Researcher: The target is the PPM-type phosphatase domain-containing protein from Jeotgalibacillus.

Target sequence: MKKGIKLDILRIPTDFGTVVVYTDGFTDKGSKGKVFAELNGFSAFAVGHHRKRTIIRAITQLHQKLSLSQDFSQ

Starting nanobody, numbered sequentially: EVQLVESGGGLVQPGGSLRLSCAASGFYVLFISMSWVRQAPGKGLEWIGRISTSGSTNYNPSLKSLVTISRDNSKNTLYLQMNSLRAEDTATYYCATSIGGGGGVGGKYWGQGTTVTVSS

This is the structural model for those sequences.
Amino acid sequence: MKKGIKLDILRIPTDFGTVVVYTDGFTDKGSKGKVFAELNGFSAFAVGHHRKRTIIRAITQLHQKLSLSQDFSQ
Amino acid sequence: EVQLVESGGGLVQPGGSLRLSCAASGFYVLFISMSWVRQAPGKGLEWIGRISTSGSTNYNPSLKSLVTISRDNSKNTLYLQMNSLRAEDTATYYCATSIGGGGGVGGKYWGQGTTVTVSS
């Protein structure tokens, strides 16, 4: 994999902890992009044309997995 | 970089109303519980209330009838509506990230505050 491709990394605080978010794409207004979000061994993936909305969707999916994991543990 | 910026403070007459804003960046208010806290001159921190990620609110019982917390997820902004203001409501008002579901003044990230003066 080529060093310097536009894989942005964000650390976003949440009630479940700090989510590490990776984005690829979204280079022009409305262009397609991909988001990968991870926390505590769980991950989620989303694709979209609006960077902020796609990040929110990925974190939402991740939190759903985290919430289900907590329910089984209790 | 996480940042919280309060605004909307100022001088208000007793009985008046005021809405404070807290603009967040570096995270989304949708995914973290947020609180309003105040500190009157020469006094300790007083918890006002909390809004959870689901939008559910909890308030300090002594302030519940006077305050309303809301948020606008699209603007990534938290609000505090205050009504029937009294001289004892003079304080610096802070927004902060919350710890857990209980009432409390703990939190990792805080704004610098906005000052409200109720002149009687």
């Amino acid at each position: 994999m080529k060093k310097g491709i536009k894989l942005d990394i964000l650390r976003i605080p949440t009630d479940f902890g700090t989510v590490v978010v990776y984005t690829d794409g979204f280079t022009d207004k409305g262009s397609k992009g991909k988001v990968f979000a991870e926390l505590n061994g769980f991950s989620a993936f989303a694709v979209g044309h609006h960077r902020k909305r796609t990040i929110i969707r990925a974190i939402t999916q991740l939190h759903q997995k985290l919430s289900l994991s907590q329910d089984f543990s209790q | 970089e996480v940042q919280l910026v309060e605004s909307g403070g100022g001088l208000v007459q007793p009985g008046g109303s005021l809405r404070l804003s807290c603009a967040a960046s570096g995270f989304y208010v949708l995914f973290i519980s947020m609180s309003w806290v105040r500190q009157a001159p020469g006094k300790g921190l007083e918890w006002i209330g909390r809004i959870s990620t689901s939008g559910s609110t909890n308030y300090n019982p002594s302030l519940k009838s006077l305050v309303t917390i809301s948020r606008d997820n699209s603007k990534n902004t938290l609000y505090l509506q205050m009504n029937s203001l009294r001289a004892e409501d003079t304080a610096t008002y802070y927004c902060a990230t919350s710890i857990g579901g209980g009432g409390g003044v703990g939190g990792k990230y805080w704004g610098q505050g906005t000052t409200v003066t109720v002149s009687s």

Modeller: All structures and binding outcomes here are computed, and none is measured in an experiment.

Researcher: The first mutant is Gly26Pro/Ser33Gly, in the binder's CDR1. What do those residues touch, and what happens?

Modeller: The starting design has no reliable pose, so its contacts are unknown. The pair is predicted to impair binding. Proline restricts a backbone and glycine loosens it, so either could alter the loop's shape.

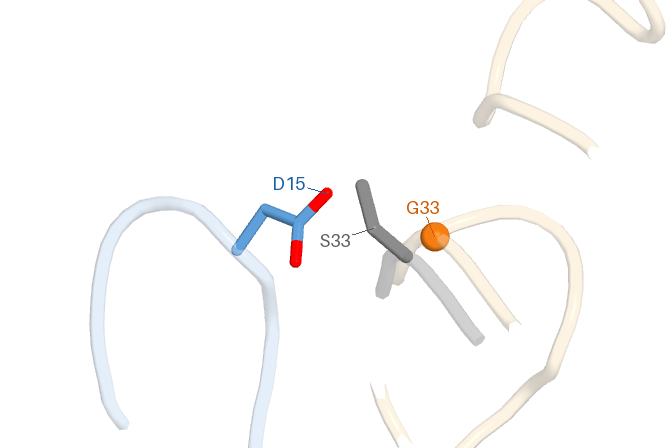
Ser33Gly is shown near target Asp15, with the old side chain gray, the new one orange and target residues blue. Dashes in these pictures mark polar contacts in a single prediction; the text goes by what most predictions agree on, which may be fewer bonds.

Researcher: What about Tyr28Ala, also in CDR1?

Modeller: It is computed to be unfavorable against the start. Alanine removes a broad aromatic surface, but with neither design convincingly placed, no lost contact can be identified.

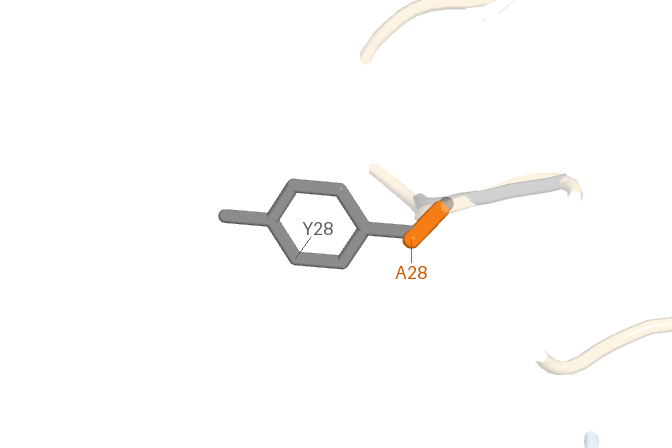
Tyr28Ala is shown with the old binder overlaid on the new pose and no target residue close enough to draw.

Researcher: And Phe31Lys, further along that loop?

Modeller: Lysine is predicted to impair binding. The pose stays uncertain, though a charge may be a poor substitute for a hydrophobic group here.

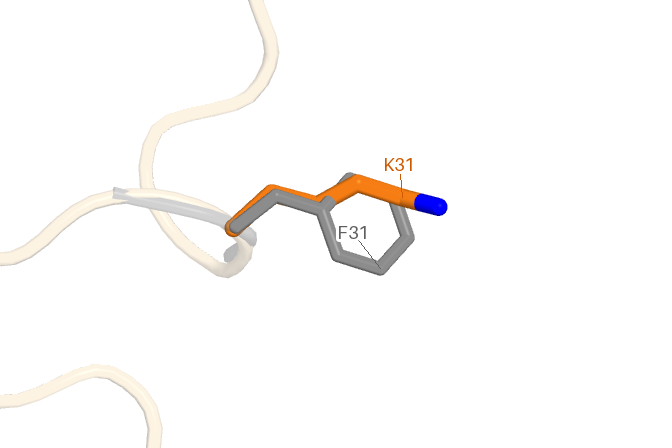
Phe31Lys is shown with the old binder overlaid on the new pose and no target residue within drawing range.

Researcher: Phe27Ile/Ile32Phe swaps an aromatic and a branched side chain within CDR1. How does it fare?

Modeller: The swap is computed to be unfavorable. Composition is unchanged, suggesting that the placement of bulk matters, but there are no dependable contacts to consult.

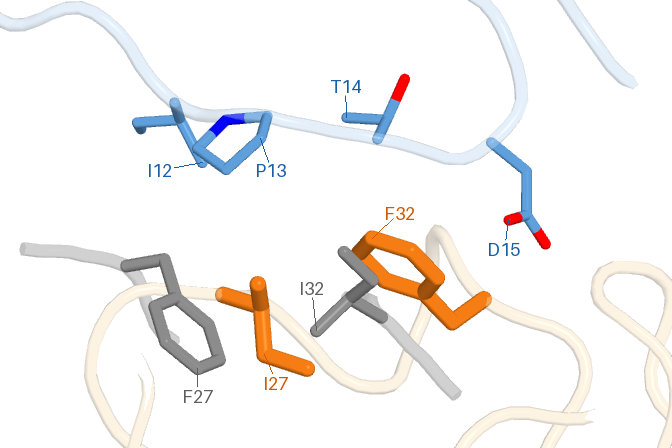
Phe27Ile/Ile32Phe is shown with target Ile12, Pro13, Thr14 and Asp15.

Researcher: What does Tyr28Leu/Ile32Ser do?

Modeller: Shrinking both CDR1 side chains is predicted to impair binding. One loses its ring and the other becomes polar; without a settled pose, the cause remains open.

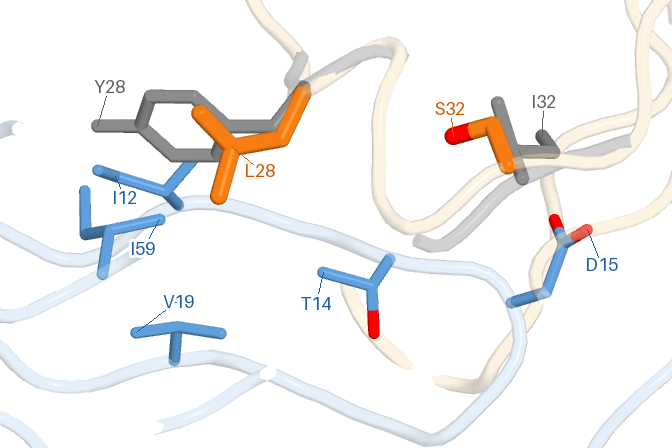
Tyr28Leu/Ile32Ser is shown with target Ile12, Thr14, Asp15, Val19 and Ile59, the old binder overlaid on the new pose.

Researcher: And Tyr28Ile/Ile99Gly, spanning CDR1 and CDR3?

Modeller: This mutant is computed to be unfavorable. It replaces a ring and removes a hydrophobic side chain, but its placement is too uncertain to say which matters.

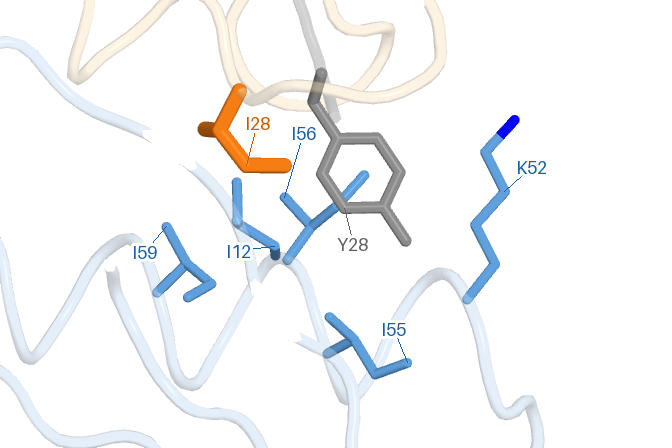
Tyr28Ile is shown with target Ile12, Lys52, Ile55, Ile56 and Ile59.

Researcher: Ile32Lys/Ser33Gly adds charge and flexibility to CDR1. What follows?

Modeller: Together they are predicted to impair binding. Again, no trustworthy pose emerges to explain why.

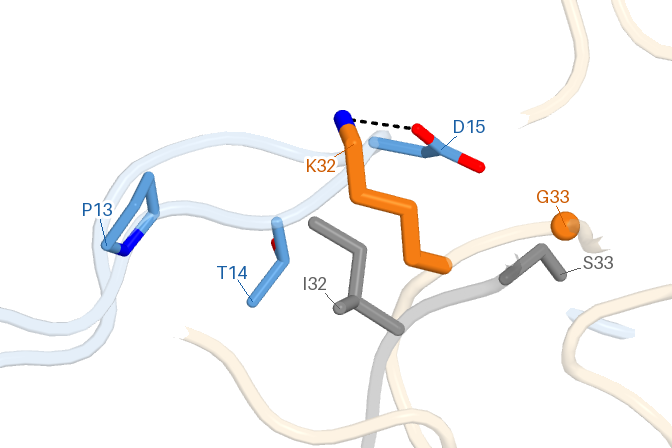
Ile32Lys/Ser33Gly is shown with target Pro13, Thr14 and Asp15.

Researcher: How about Thr53Arg/Tyr109Phe, in CDR2 and CDR3?

Modeller: It is computed to be unfavorable, leaving the start as the running best. A long cationic side chain arrives and a phenolic hydroxyl goes, with their surroundings unresolved.

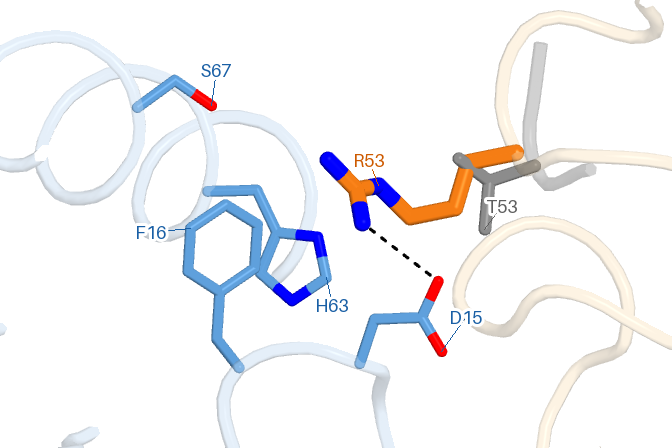
Thr53Arg is shown with target Asp15, Phe16, His63 and Ser67.

Researcher: Phe27Ile/Phe31Leu makes two CDR1 aromatics aliphatic. What is the result?

Modeller: The pair is predicted to improve binding greatly and becomes the running best. A credible pose now appears. Binder Ile27 rests against target Pro13, while binder Leu31 sits among target Thr14, Phe16, Ile59 and His63 and forms a backbone-to-backbone hydrogen bond with target Asp15.

Leucine may fit between the target's loop and helix better than a rigid ring, while keeping the hydrophobic character that lysine lacks. Neither edit appears alone, however, so the credit belongs to the pair.

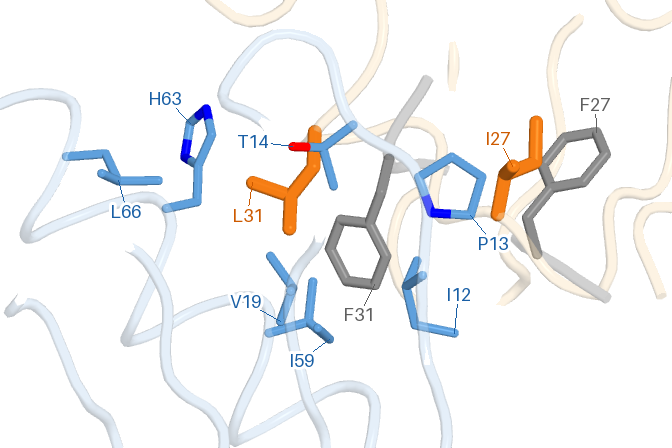
Phe27Ile/Phe31Leu is shown with target Ile12, Pro13, Thr14, Val19, Ile59, His63 and Leu66.

Researcher: On that background, what about Thr53Val in CDR2?

Modeller: Binder Thr53 lies against target Asp15 and Phe16, its backbone hydrogen-bonded to target His63. Valine is computed to be favorable and is carried forward. It keeps those contacts and adds target Phe72. Exchanging a hydroxyl for a methyl preserves the branched shape, and probably suits the two neighboring phenylalanine rings better.

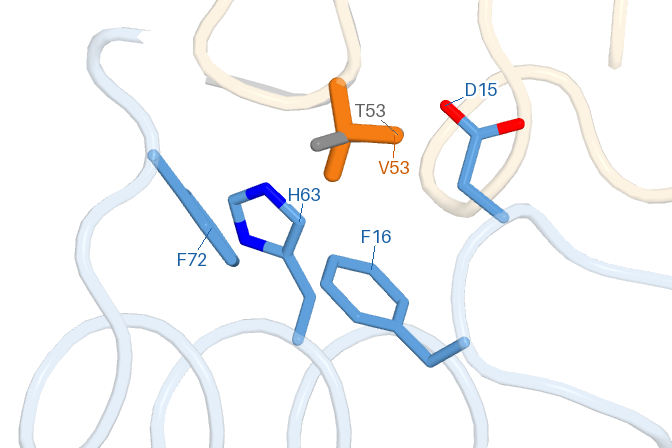
Thr53Val is shown with target Asp15, Phe16, His63 and Phe72.

Researcher: What does Ser33Thr do in CDR1?

Modeller: Binder Ser33 hydrogen-bonds to target Asp15 through both backbone and side chain. Predicted binding is essentially unchanged, so the running best keeps serine. Threonine makes the same two bonds, and its extra methyl apparently adds little.

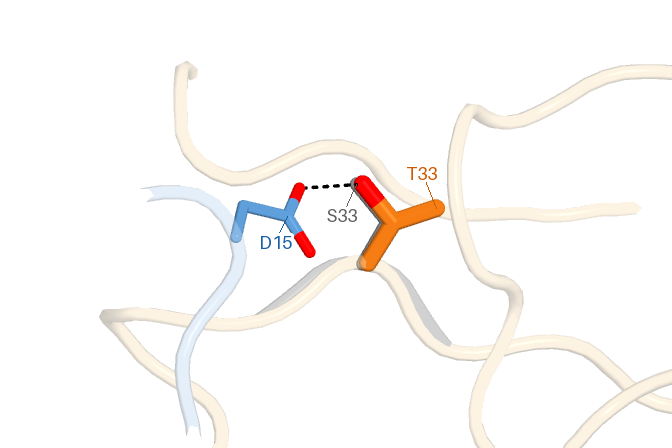
Ser33Thr is shown with target Asp15.

Researcher: And Tyr28Phe/Leu31Phe?

Modeller: Binder Tyr28 contacts target Ile12, Ile55, Ile56 and Ile59; binder Leu31 meets target Thr14, Ile59 and His63. This mutant is predicted to impair binding severely.

Binder Phe28 trades target Ile56 for Val21, and binder Phe31 additionally reaches target Leu39 and Leu62. Binder Leu30 gains a backbone hydrogen bond to target His63, but binder Ile27, Leu30 and Ile32 lose their packing against target Pro13, Thr60 and Thr14, respectively. The rings may settle in at the expense of the surrounding loop, though their separate effects are unknown.

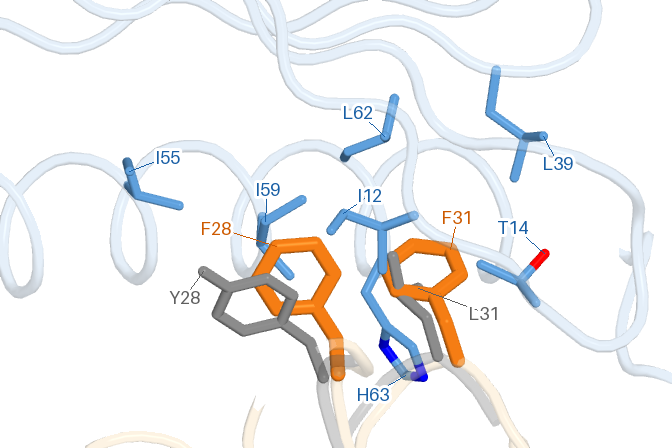
Tyr28Phe/Leu31Phe is shown with target Ile12, Thr14, Leu39, Ile55, Ile59, Leu62 and His63.

Researcher: How does Ile32Tyr/Val53Trp compare with the running best?

Modeller: Binder Ile32 touches target Thr14, and binder Val53 sits against target Asp15, Phe16 and Phe72. The pair is computed to be strongly unfavorable. The binder can no longer be placed reliably, perhaps because one or both large rings crowd sites that accommodate compact side chains.

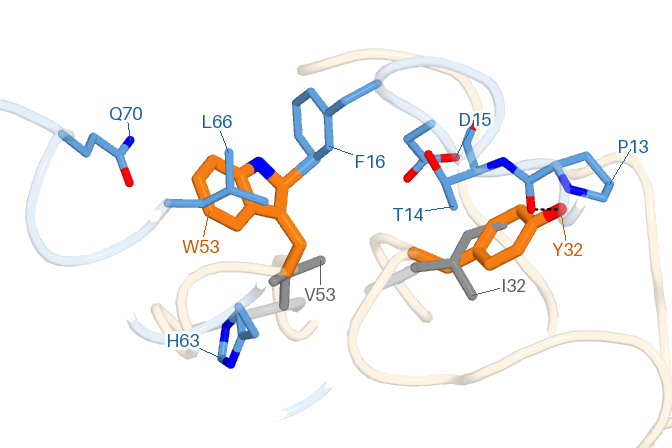
Ile32Tyr/Val53Trp is shown with target Pro13, Thr14, Asp15, Phe16, His63, Leu66 and Gln70.

Researcher: What about Val53Leu/Ser54Leu, both in CDR2?

Modeller: Both old residues contact target Phe72, with the valine also meeting Asp15 and Phe16. Two leucines are predicted to impair binding sharply, and the pose becomes uncertain. Added hydrophobicity is apparently insufficient: leucine may have the wrong shape at 53, be too bulky at 54, or both.

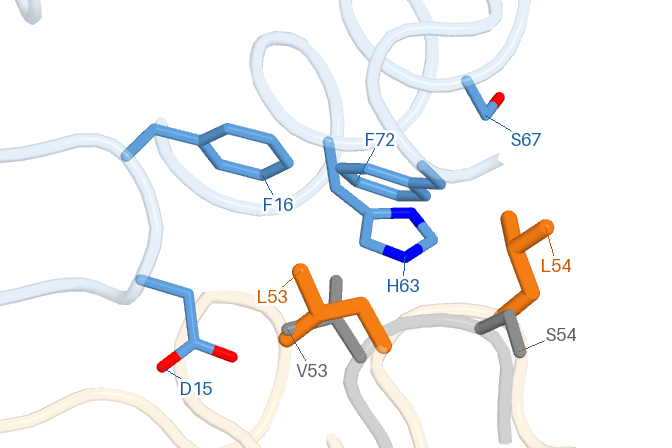
Val53Leu/Ser54Leu is shown with target Asp15, Phe16, His63, Ser67 and Phe72.

Researcher: And Gly26Asp/Ser54Asn?

Modeller: Binder Gly26 only grazes target Ile12 and Pro13, while binder Ser54 leans on target Phe72. The combination is computed to be unfavorable. Both replacements keep the same partners, so the contacts do not explain the result.

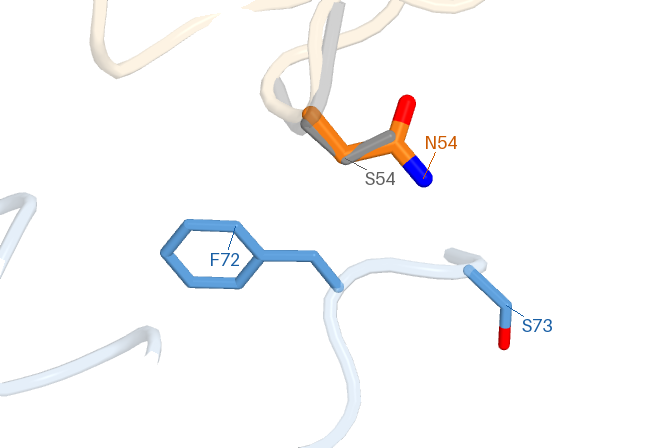
Ser54Asn is shown with target Phe72 and Ser73.

Researcher: What happens with Ser33Arg?

Modeller: The serine makes two hydrogen bonds to target Asp15. Arginine is predicted to impair binding, and only the backbone bond survives. Despite arginine's complementary charge, a short hydroxyl-bearing side chain, whether serine or threonine, seems better positioned to meet this carboxylate.

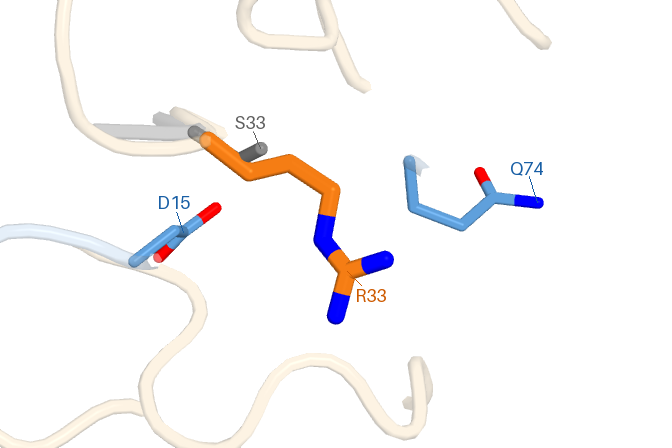
Ser33Arg is shown with target Asp15 and Gln74.

Researcher: How does Ser52Glu/Val53Phe fare in CDR2?

Modeller: Binder Ser52 has no consistent target partner, whereas Val53 meets target Asp15, Phe16 and Phe72. This mutant is computed to be highly unfavorable. Binder Glu52 merely brushes target Gln74. Binder Phe53 gains packing with target His63, Leu66 and Ser67 but leaves Asp15, and binder Ser54 loses target Phe72. The ring may displace the loop, although the new charge could also contribute.

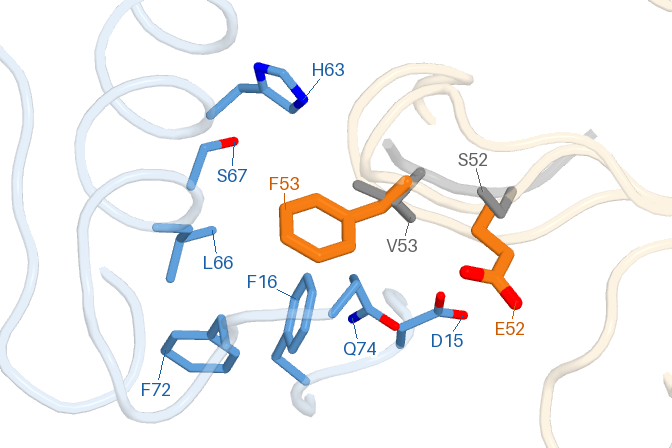
Ser52Glu/Val53Phe is shown with target Asp15, Phe16, His63, Leu66, Ser67, Phe72 and Gln74.

Researcher: What about Ser33Thr/Ser52His?

Modeller: Binder Ser33 holds target Asp15 through its two hydrogen bonds, and binder Ser52 lacks a steady contact. The pair is predicted to improve binding, and both edits join the running best.

Binder Thr33 preserves both bonds. Binder His52 hydrogen-bonds to the backbone of target Phe72 and lies against target Phe72 and Ser73. Since Ser33Thr alone makes no clear difference, histidine probably supplies the gain, its ring offering both reach and a hydrogen-bonding nitrogen.

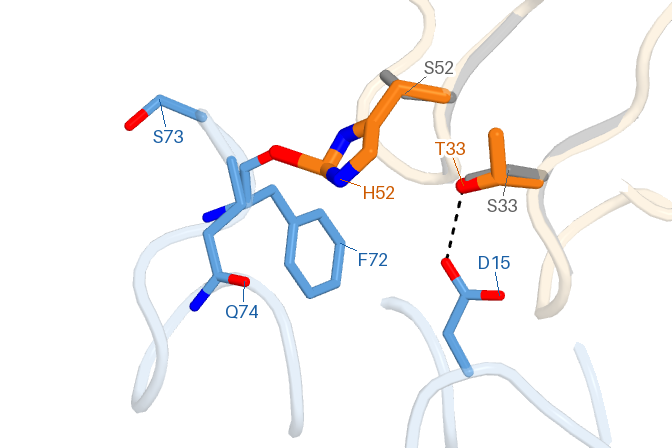
Ser33Thr/Ser52His is shown with target Asp15, Phe72, Ser73 and Gln74.

Researcher: And Tyr28Phe/Ser54Asp?

Modeller: Binder Tyr28 sits among target Ile12, Ile55, Ile56 and Ile59, and binder Ser54 touches target Phe72. These edits are predicted to impair binding greatly. Binder Phe28 adds target Val19 and Val21, and binder Asp54 retains target Phe72. However, binder Ile27, Leu30 and His52 lose their packing against target Pro13, Thr60 and Phe72, respectively.

Both mutants containing Tyr28Phe lose those first two contacts, hinting that without its hydroxyl the ring sinks deeper and shifts CDR1. That edit is never isolated, and a charge beside target Phe72 may also be costly.

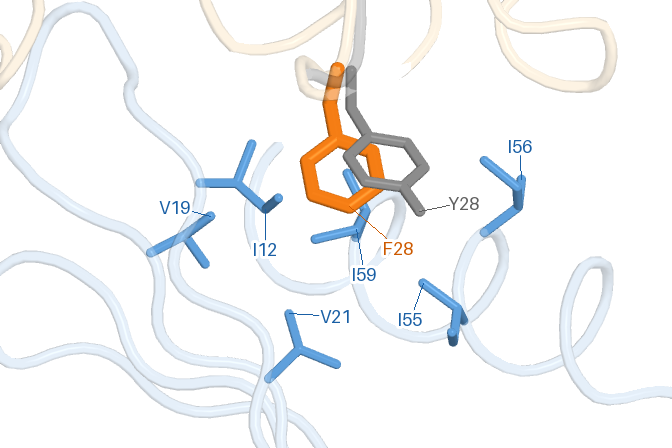
Tyr28Phe is shown with target Ile12, Val19, Val21, Ile55, Ile56 and Ile59.

Researcher: Which design is best overall?

Modeller: The one carrying Phe27Ile/Phe31Leu/Ser33Thr/Ser52His/Thr53Val. Together these edits are predicted to improve binding greatly over the start, with a confidently modelled interface.

Final sequence: EVQLVESGGGLVQPGGSLRLSCAASGIYVLLITMSWVRQAPGKGLEWIGRIHVSGSTNYNPSLKSLVTISRDNSKNTLYLQMNSLRAEDTATYYCATSIGGGGGVGGKYWGQGTTVTVSS

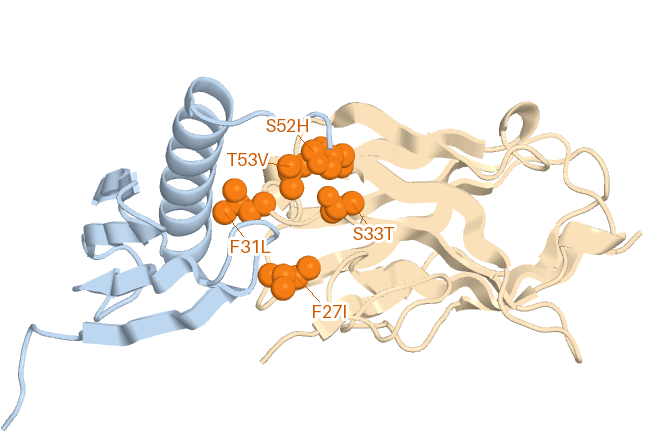
The whole final complex is shown with the target pale blue, the binder pale orange and side chains that differ from the start as orange spheres.

Researcher: What does this target want from a binder?

Modeller: The predictions favor a largely hydrophobic CDR1 spanning the target's Ile12 to Asp15 stretch and its helical face from Ile55 to His63. On the binder, that means aliphatic Ile27 and Leu31, flanked by Leu30 and Ile32, with Tyr28 against the target's isoleucine cluster. Binder position 33 suits serine or threonine, whose hydroxyl can bond to target Asp15.

In CDR2, they favor histidine at 52 to reach the backbone of target Phe72, compact nonpolar valine at 53 beside target Phe16 and Phe72, and small, neutral serine at 54. Around this core, binder Val2 and Tyr109 touch target Pro13, binder Ile99 meets target Asp15, and binder framework Asn73 hydrogen-bonds to target Thr60.

They disfavor lysine at binder position 31 and arginine at 33. With less certainty, because the edits come in pairs, they also disfavor phenylalanine at 28 or 31 and larger or charged residues at 53 and 54. Extra contacts at one position seem a poor bargain when its neighbors lose theirs.